Client: The target is acylphosphatase from Robinsoniella, possibly one domain of a longer protein.
Target, numbered sequentially from its first residue: MKVRKRLIILGTGSEKRLKPRLFFMAGKMGLSGWIINMSTGVLEAEFQGDERRIQKYIDRITAEYNLNMDNIRCELVEMDEADDGSLRIG
Starting nanobody, also numbered sequentially rather than by an antibody scheme: EVQLVESGGGLVQAGGSLGLSCSASGLTLSTYANGWYRQAPGKQREFVARINERGDTLYADTVKGRFTISRDNAKNTVYLQMNSLKPEDTAVYYCSSFKGPRTDYWGQGTLVTVSS

Here is the predicted structure of the unmutated complex.
Amino acid sequence: MKVRKRLIILGTGSEKRLKPRLFFMAGKMGLSGWIINMSTGVLEAEFQGDERRIQKYIDRITAEYNLNMDNIRCELVEMDEADDGSLRIG
Amino acid sequence: EVQLVESGGGLVQAGGSLGLSCSASGLTLSTYANGWYRQAPGKQREFVARINERGDTLYADTVKGRFTISRDNAKNTVYLQMNSLKPEDTAVYYCSSFKGPRTDYWGQGTLVTVSS
């Protein structure tokens, strides 16, 4: 089932390589959407695609990048009808 | 044109309360994620509170239990109720509306000063 999910990752602090790593993994897993820094210590992303693939991505980034699950919020959001399959980093 | 206008800032004693408002024109707030951020002199802008399109809220640990974000869709306005204020809450407070990296809007800010 195709869905769009928003991830909000708090407490990212001074981790300079987290955003590029999240972007790389999302690209490897064929997800579309975007990742940005909203403010110091807060990363926000939206991904659209197969729900199981998005869940695998979340599980993988938490394990591989040693993220605290208490600092990750995942929200179901409205599908982006204009999504062209691309993945952007900002 | 899109405009976000903060109001309600001012001087308040420590332990006191203050309510901020952010009125929007040119967009419908309920279709965006809305947030409050603050910046104290010499510091980077930090997250305060966020309310998503469904009304779910999220708070920075430093304000949890003291601040409440809410939205009135009929008035197209988002609020930040600040209770038990501390001098370290002194900052310029900005509201934002966000839908993606190219659709983020910011107000000009409203100053909150908390005196001890």

Consultant: Structures and outcomes alike are computed, not measured: each variant is judged from a predicted model of the complex and how well its interface scores, so real binding remains unknown.

Client: The starting design is the first reference. What does phenylalanine 98 to histidine, in CDR3, do?

Consultant: It leaves computed binding about level, so the reference stays. Phe98 lies against the target's Trp34, Ile36, Met38 and Glu44. His98 keeps Met38 and Glu44, adds a hydrogen bond to Glu44, and gives up Trp34 and Ile36. Perhaps the polar gain offsets the lost nonpolar contact.

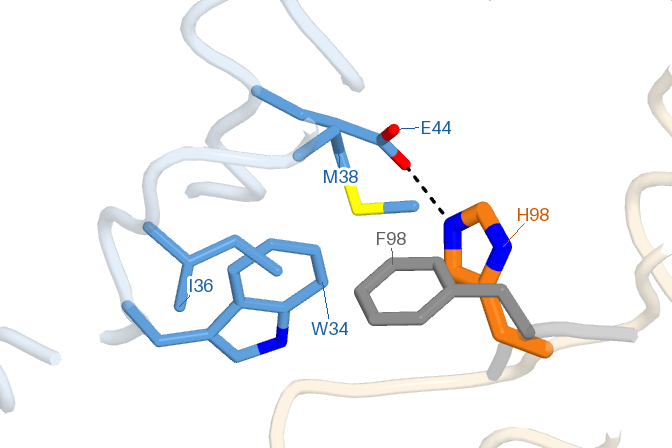
Phenylalanine 98 to histidine, with the old side chain gray, the new one orange, and target residues Trp34, Ile36, Met38 and Glu44 blue. The close-ups each come from a single predicted structure, whose polar contacts are dashed; the text counts only contacts that most of the models share.

Client: Next is glycine 100 to isoleucine, also in CDR3.

Consultant: This variant ranks far worse, and the reference is unchanged. Gly100 has only a marginal contact with the target's Trp34. The model of the mutant is too uncertain to read new contacts from, but a likely reason is size: isoleucine puts a bulky side chain where there was none.

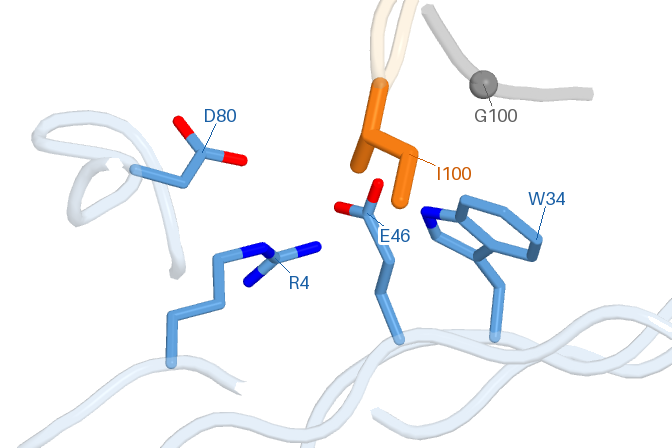
Glycine 100 to isoleucine, laid onto the earlier design's pose, near target residues Arg4, Trp34, Glu46 and Asp80.

Client: Now three mutations together: asparagine 52 to phenylalanine and leucine 58 to phenylalanine in CDR2, and proline 101 to tryptophan in CDR3.

Consultant: Computed binding goes down sharply, so none is carried forward. In the reference, Asn52 hydrogen-bonds to the target's Glu75, Leu58 covers Ile8, Leu10 and Arg73, and Pro101 rests on Trp34 and Ile36. Phenylalanine cannot replace Asn52's side-chain hydrogen bond, which may contribute. The mutant's own contacts can't be trusted, and the three effects can't be separated.

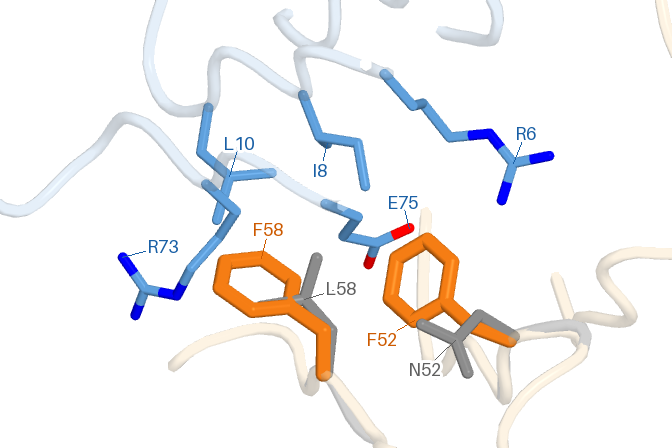
Leucine 58 to phenylalanine and asparagine 52 to phenylalanine, laid onto the earlier design's pose, with target residues Arg6, Ile8, Leu10, Arg73 and Glu75.

Client: What about arginine 50 to lysine with leucine 58 to serine, both in CDR2?

Consultant: That pair is predicted to bind much more weakly, and the reference holds. Arg50 forms salt bridges with the target's Glu44 and Glu75 and touches Ile8, though it also sits near the like-charged Arg6. Leu58 covers Ile8, Leu10 and Arg73. Lysine keeps the positive charge, whereas serine is small and polar, so lost nonpolar cover is a plausible cause. No variant here separates the two mutations, and the new pose is unreliable.

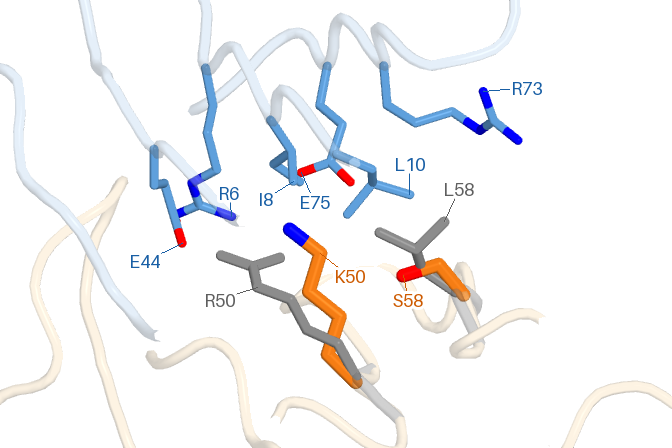
Arginine 50 to lysine and leucine 58 to serine, laid onto the earlier design's pose, with target residues Arg6, Ile8, Leu10, Glu44, Arg73 and Glu75.

Client: And alanine 33 to leucine in CDR1, combined with arginine 50 to lysine and asparagine 52 to aspartate in CDR2?

Consultant: This variant also ranks far worse, leaving the reference in place. Ala33 only grazes the target's Arg6, Arg50 is salt-bridged to Glu44 and Glu75, and Asn52 hydrogen-bonds to Glu75. Aspartate would bring a negative charge towards the negative Glu75, a possible source of repulsion. The mutant's placement is too doubtful to confirm that, or to divide the blame.

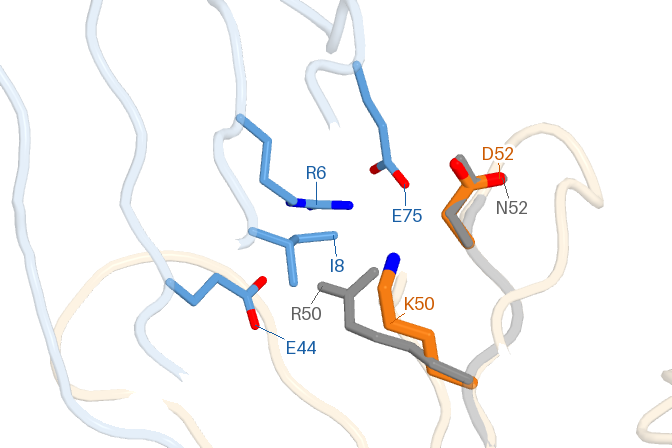
Arginine 50 to lysine and asparagine 52 to aspartate, laid onto the earlier design's pose, with target residues Arg6, Ile8, Glu44 and Glu75.

Client: Back to CDR3, with phenylalanine 98 to leucine alone.

Consultant: There is no real change in rank, and the reference stays. Leu98 touches the same four target residues as Phe98: Trp34, Ile36, Met38 and Glu44. Both side chains are nonpolar, which probably explains the tie; an aromatic ring does not seem essential here.

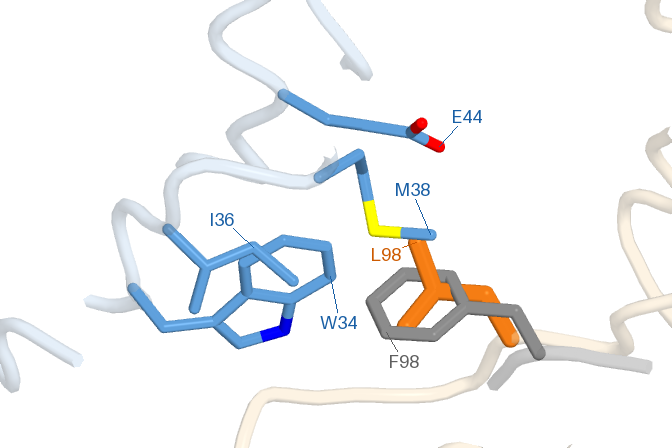
Phenylalanine 98 to leucine, with target residues Trp34, Ile36, Met38 and Glu44.

Client: Then alanine 33 to isoleucine in CDR1, paired with glycine 100 to arginine in CDR3.

Consultant: The pair ranks far worse, so neither mutation is kept. Both original residues make only slight contact, Ala33 with the target's Arg6 and Gly100 with Trp34. Each replacement is much larger, and crowding is a reasonable suspicion. The model gives no dependable view of the mutant interface, so it can't say which one matters more.

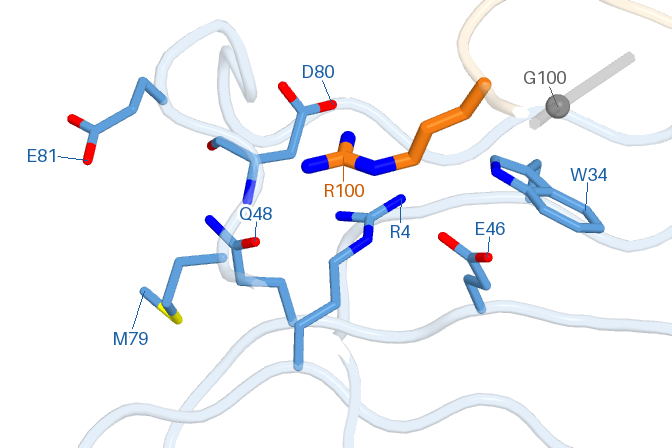
Glycine 100 to arginine, laid onto the earlier design's pose, near target residues Arg4, Trp34, Glu46, Gln48, Met79, Asp80 and Glu81.

Client: How does leucine 58 to valine in CDR2 fare with phenylalanine 98 to isoleucine and arginine 102 to tyrosine in CDR3?

Consultant: It ranks worse, and the reference is retained. Leu58 covers the target's Ile8, Leu10 and Arg73; Phe98 spans Trp34 to Glu44; Arg102 sits near Arg88, where like charges should repel. Removing that repulsion does not rescue the combination. Valine's shorter side chain may cover less at position 58, but the new contacts are too uncertain to test this.

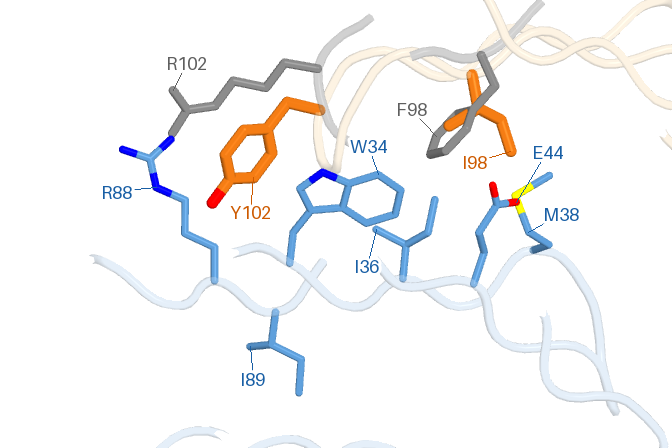
Phenylalanine 98 to isoleucine and arginine 102 to tyrosine, with target residues Trp34, Ile36, Met38, Glu44, Arg88 and Ile89.

Client: Next, phenylalanine 98 to asparagine with threonine 103 to asparagine, both in CDR3.

Consultant: Computed binding goes up, and the variant becomes the reference with both mutations. Asn98 keeps only the target's Met38 from Phe98's contacts, while residue 103 has no lasting target contact before or after. Elsewhere, the backbones of Phe47 and Lys99 gain hydrogen bonds to Ser39 and Trp34. Those new bonds may outweigh the lost nonpolar contact, but the pair can't be split.

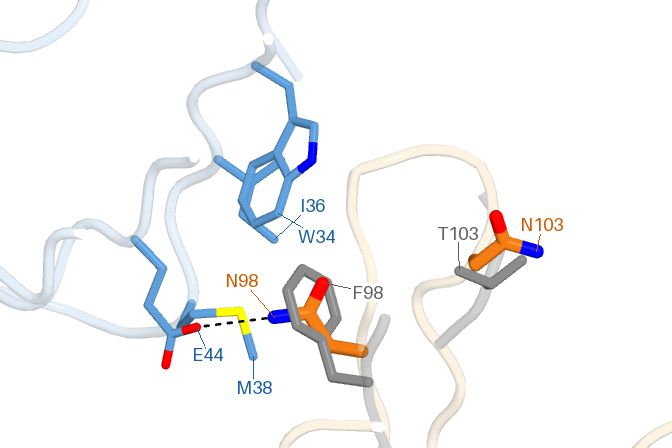
Phenylalanine 98 to asparagine and threonine 103 to asparagine, with target residues Trp34, Ile36, Met38 and Glu44.

Client: On that reference, try threonine 57 to alanine in CDR2, with glycine 100 to proline and arginine 102 to histidine in CDR3.

Consultant: This one ranks worse, so the reference keeps its original residues at all three positions. Thr57 has no steady target contact, Gly100 lies at the edge of Trp34, and Arg102 faces the like charge of Arg88. Those modest starting contacts don't explain the drop, and the mutant's contacts can't be read with confidence.

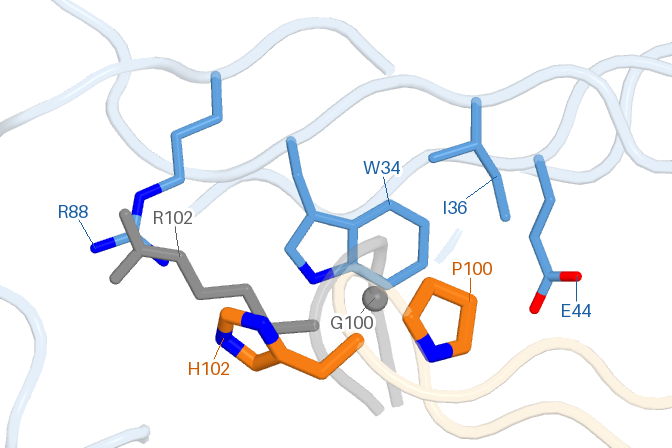
Glycine 100 to proline and arginine 102 to histidine, with target residues Trp34, Ile36, Glu44 and Arg88.

Client: What follows from leucine 58 to histidine in CDR2 and serine 96 to glutamate in CDR3?

Consultant: A large fall in computed binding follows, and the reference stands. Leu58 now rests on the target's Ile8 and Arg73, and Ser96 lightly meets Met38. Both replacements are more polar beside nonpolar neighbours, Ile8 and Met38, which may be the trouble. The mutant pose isn't reliable enough to show it, nor to assign the loss to one position.

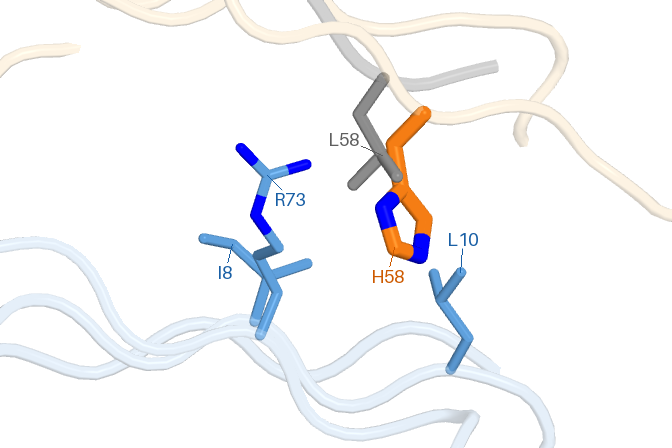
Leucine 58 to histidine, with target residues Ile8, Leu10 and Arg73.

Client: Now a single mutation in CDR3: aspartate 104 to valine.

Consultant: The variant ranks better and becomes the reference, adding Val104 to Asn98 and Asn103. Asp104 had only slight contact with the target's Ile36 and Met38; Val104 settles firmly against Met38. A nonpolar side chain probably suits that neighbour better than a charged one. The gain comes despite the loss of the Lys99 backbone hydrogen bond to Trp34.

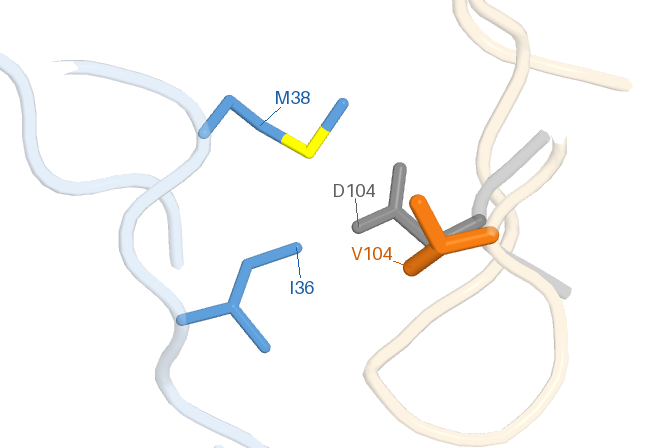
Aspartate 104 to valine, with target residues Ile36 and Met38.

Client: With Val104 in place, what does asparagine 98 to tryptophan do?

Consultant: It is predicted to bind more weakly, so Asn98 remains. In the reference, Asn98 touches the target's Met38 and hydrogen-bonds to Glu44. Trp98 keeps both and adds contact with Glu44, but framework Arg45 loses its side-chain hydrogen bond to Met38's backbone. The larger side chain may disturb its surroundings, at a cost its extra contact does not repay.

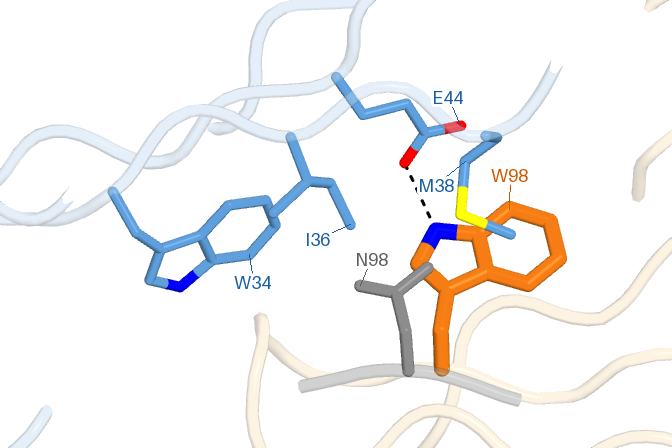
Asparagine 98 to tryptophan, with target residues Trp34, Ile36, Met38 and Glu44.

Client: Consider serine 96 to tryptophan and glycine 100 to serine, both in CDR3.

Consultant: They rank far worse together, and the reference is unchanged. Ser96 makes slight contact with the target's Met38, and Gly100 with Trp34 and Ile36. Tryptophan is far larger than serine, so crowding at position 96 is a fair guess. The uncertain mutant model can't verify it or clear the change at 100.

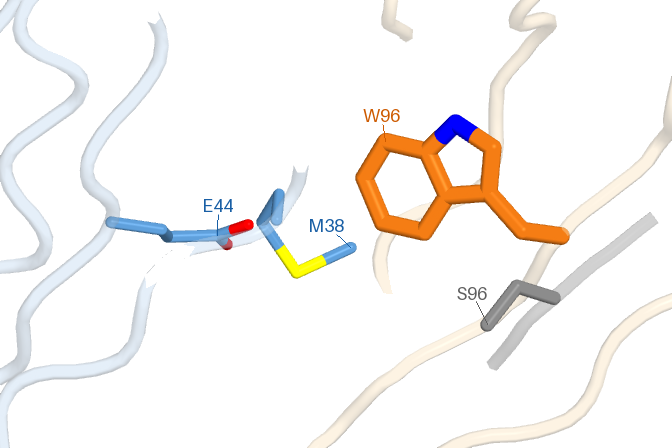
Serine 96 to tryptophan, with target residues Met38 and Glu44.

Client: Another trio: alanine 33 to valine in CDR1, arginine 54 to valine in CDR2 and asparagine 98 to glycine in CDR3.

Consultant: The trio ranks worse, and all three original residues stay. Val33 still only skims the target's Arg6. Val54 loses the hydrogen bond that Arg54's side chain makes to Leu76's backbone, and Gly98 loses Asn98's contacts with Met38 and Glu44. Asn52 also drops its contact with Glu75. Missing polar contacts offer a reasonable explanation, though no single mutation can be blamed.

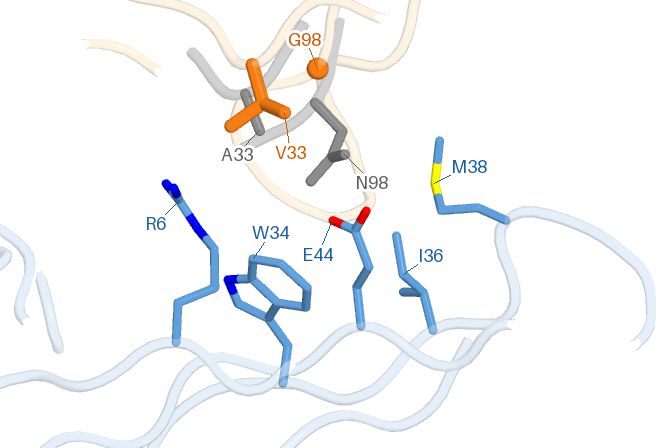
Asparagine 98 to glycine and alanine 33 to valine, with target residues Arg6, Trp34, Ile36, Met38 and Glu44.

Client: In CDR3 again, lysine 99 to valine plus arginine 102 to glutamate, which reverses a charge.

Consultant: Computed binding goes down, and the reference is kept. Glu102 does form a salt bridge with the target's Arg88, where Arg102 had faced a like charge. Yet Val99 loses Lys99's slight contact with Trp34, and Pro101 no longer rests on Ile36. The nonpolar loss might contribute, but these contacts don't clearly account for the result.

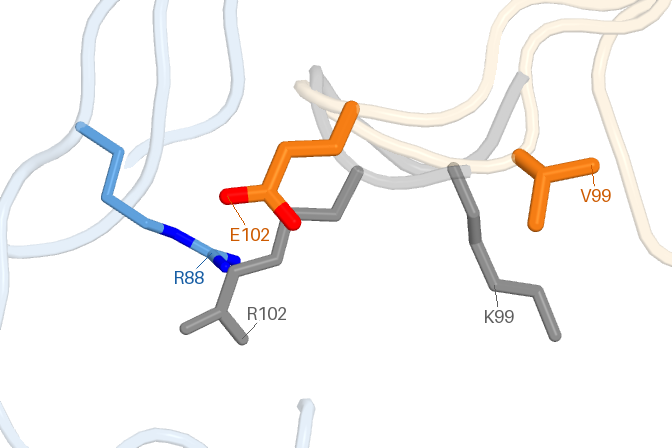
Arginine 102 to glutamate and lysine 99 to valine, with target residue Arg88.

Client: Then arginine 50 to threonine in CDR2, with lysine 99 to arginine and glycine 100 to proline in CDR3.

Consultant: This variant ranks better and becomes the reference, with all three mutations carried forward. The nanobody shifts on the target. Thr50 gives up Arg50's salt bridges to Glu44 and Glu75 but hydrogen-bonds to Arg6, and Pro100 covers Trp34, Ile36 and Arg88. Arg99 has just a slight contact with Ile36. Tyr37 moves from Met38 and Ser39 to Val42, Phe47 reaches Ile8, and Asn52 hydrogen-bonds to Glu46; Gln44 loses its bond to Thr40. Relief of the like charge near Arg6 may help, but the trio shares the credit.

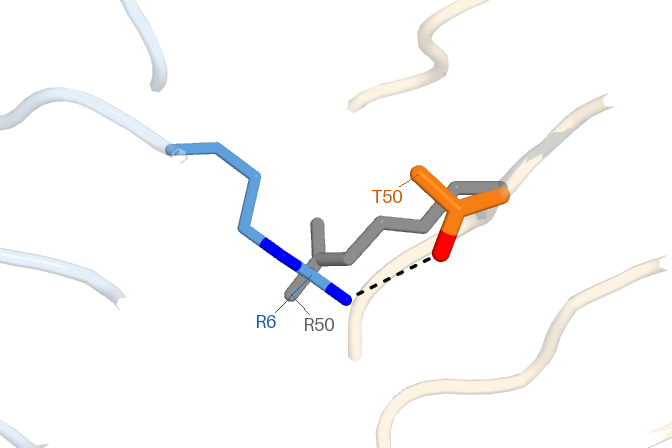
Arginine 50 to threonine, with the old binder laid onto the new pose, near target residue Arg6.

Client: In this shifted pose, what about alanine 33 to valine alone?

Consultant: It ranks worse, so Ala33 stays. Val33 gains contact with the target's Trp34, but Pro100 loses its contact with Arg88, and the backbone hydrogen bond between Pro101 and the target's Gly90 disappears. The added bulk in CDR1 may unsettle CDR3, costing more than the new contact brings.

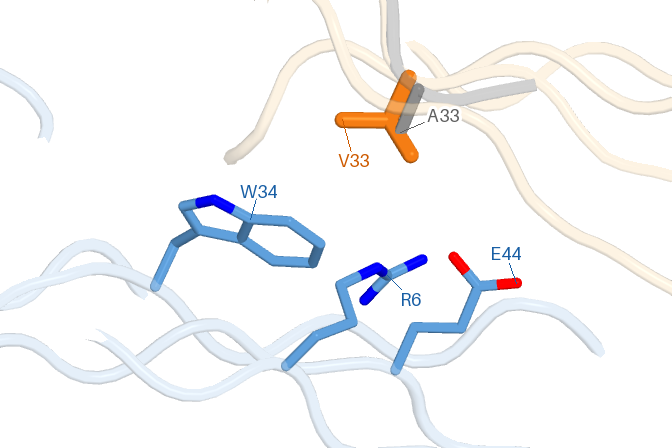
Alanine 33 to valine, with target residues Arg6, Trp34 and Glu44.

Client: And threonine 50 back to arginine, with everything else held?

Consultant: The reversal ranks far worse, so Thr50 stays. Arg50 recovers the target's Ile8 and salt bridges to Glu44 and Glu75, but sits near Arg6's like charge again. The pose shifts too: Tyr37 returns to Met38 and Ser39 and loses Val42 and its hydrogen bond to Glu44, while Phe47 leaves Ile8. Repulsion from Arg6 may contribute. In this background, the threonine itself clearly matters to the prediction.

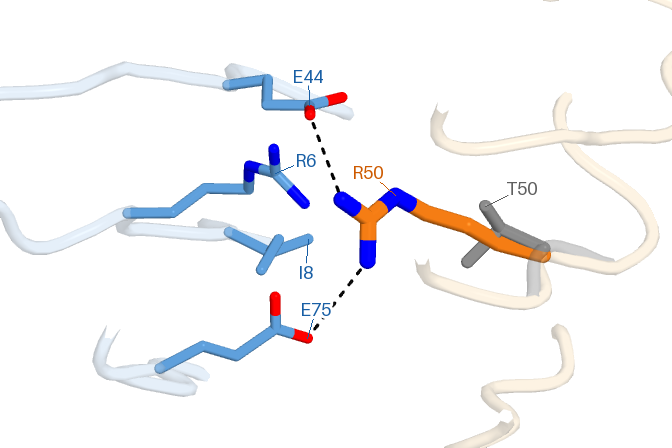
Threonine 50 to arginine, with the old binder laid onto the new pose, near target residues Arg6, Ile8, Glu44 and Glu75.

Client: Which design finishes as the overall best?

Consultant: The reference carrying Thr50, Asn98, Arg99, Pro100, Asn103 and Val104 does. It ranks far better than the starting design, with moderate confidence in its predicted interface.
Final nanobody: EVQLVESGGGLVQAGGSLGLSCSASGLTLSTYANGWYRQAPGKQREFVATINERGDTLYADTVKGRFTISRDNAKNTVYLQMNSLKPEDTAVYYCSSNRPPRNVYWGQGTLVTVSS

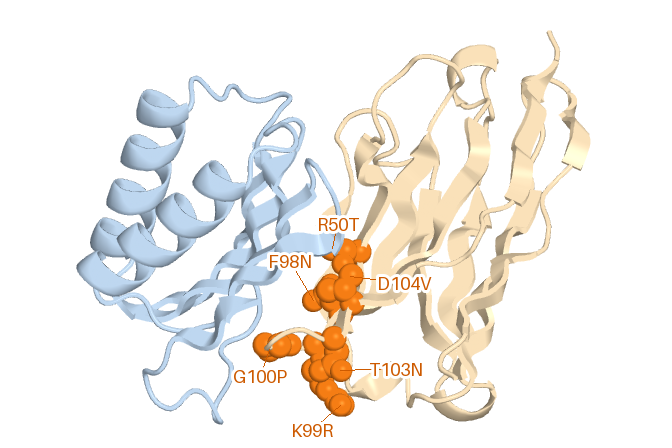
The whole final complex, with the target pale blue, the binder pale orange, and the side chains that differ from the start shown as orange spheres.

Client: So what does this target want from a binder?

Consultant: The predictions favor a nonpolar CDR3 surface with selective polar contacts around it. Position 104 wants a nonpolar side chain against the target's Met38; valine's benefit over aspartate is isolated. At 98, asparagine beats tryptophan in a direct comparison, while phenylalanine, leucine and histidine were level in the starting background.

Position 100 depends on its surroundings. Isoleucine alone fares badly in the original pose, and proline appears in both a losing and a winning combination. In the final pose, Pro100 covers Trp34, Ile36 and Arg88.

In CDR2, position 50 favors a small, uncharged, polar threonine near Arg6, at least in the final background. Leu58 is worth keeping as nonpolar cover for Ile8: every combination replacing it ranks worse, though none isolates it. Arg54 suits the acidic patch, with salt bridges to Glu46 and Asp80, and Asn52 hydrogen-bonds to Glu46. Support for those two is structural, since neither was changed alone.

Avoid added bulk at Ala33, where valine alone ranks worse. Be wary of large or charged replacements at Ser96, though both came in pairs. Above all, don't count salt bridges as automatic gains: Arg50 and Glu102 each form them in variants that rank worse. What matters is whether the whole predicted interface improves.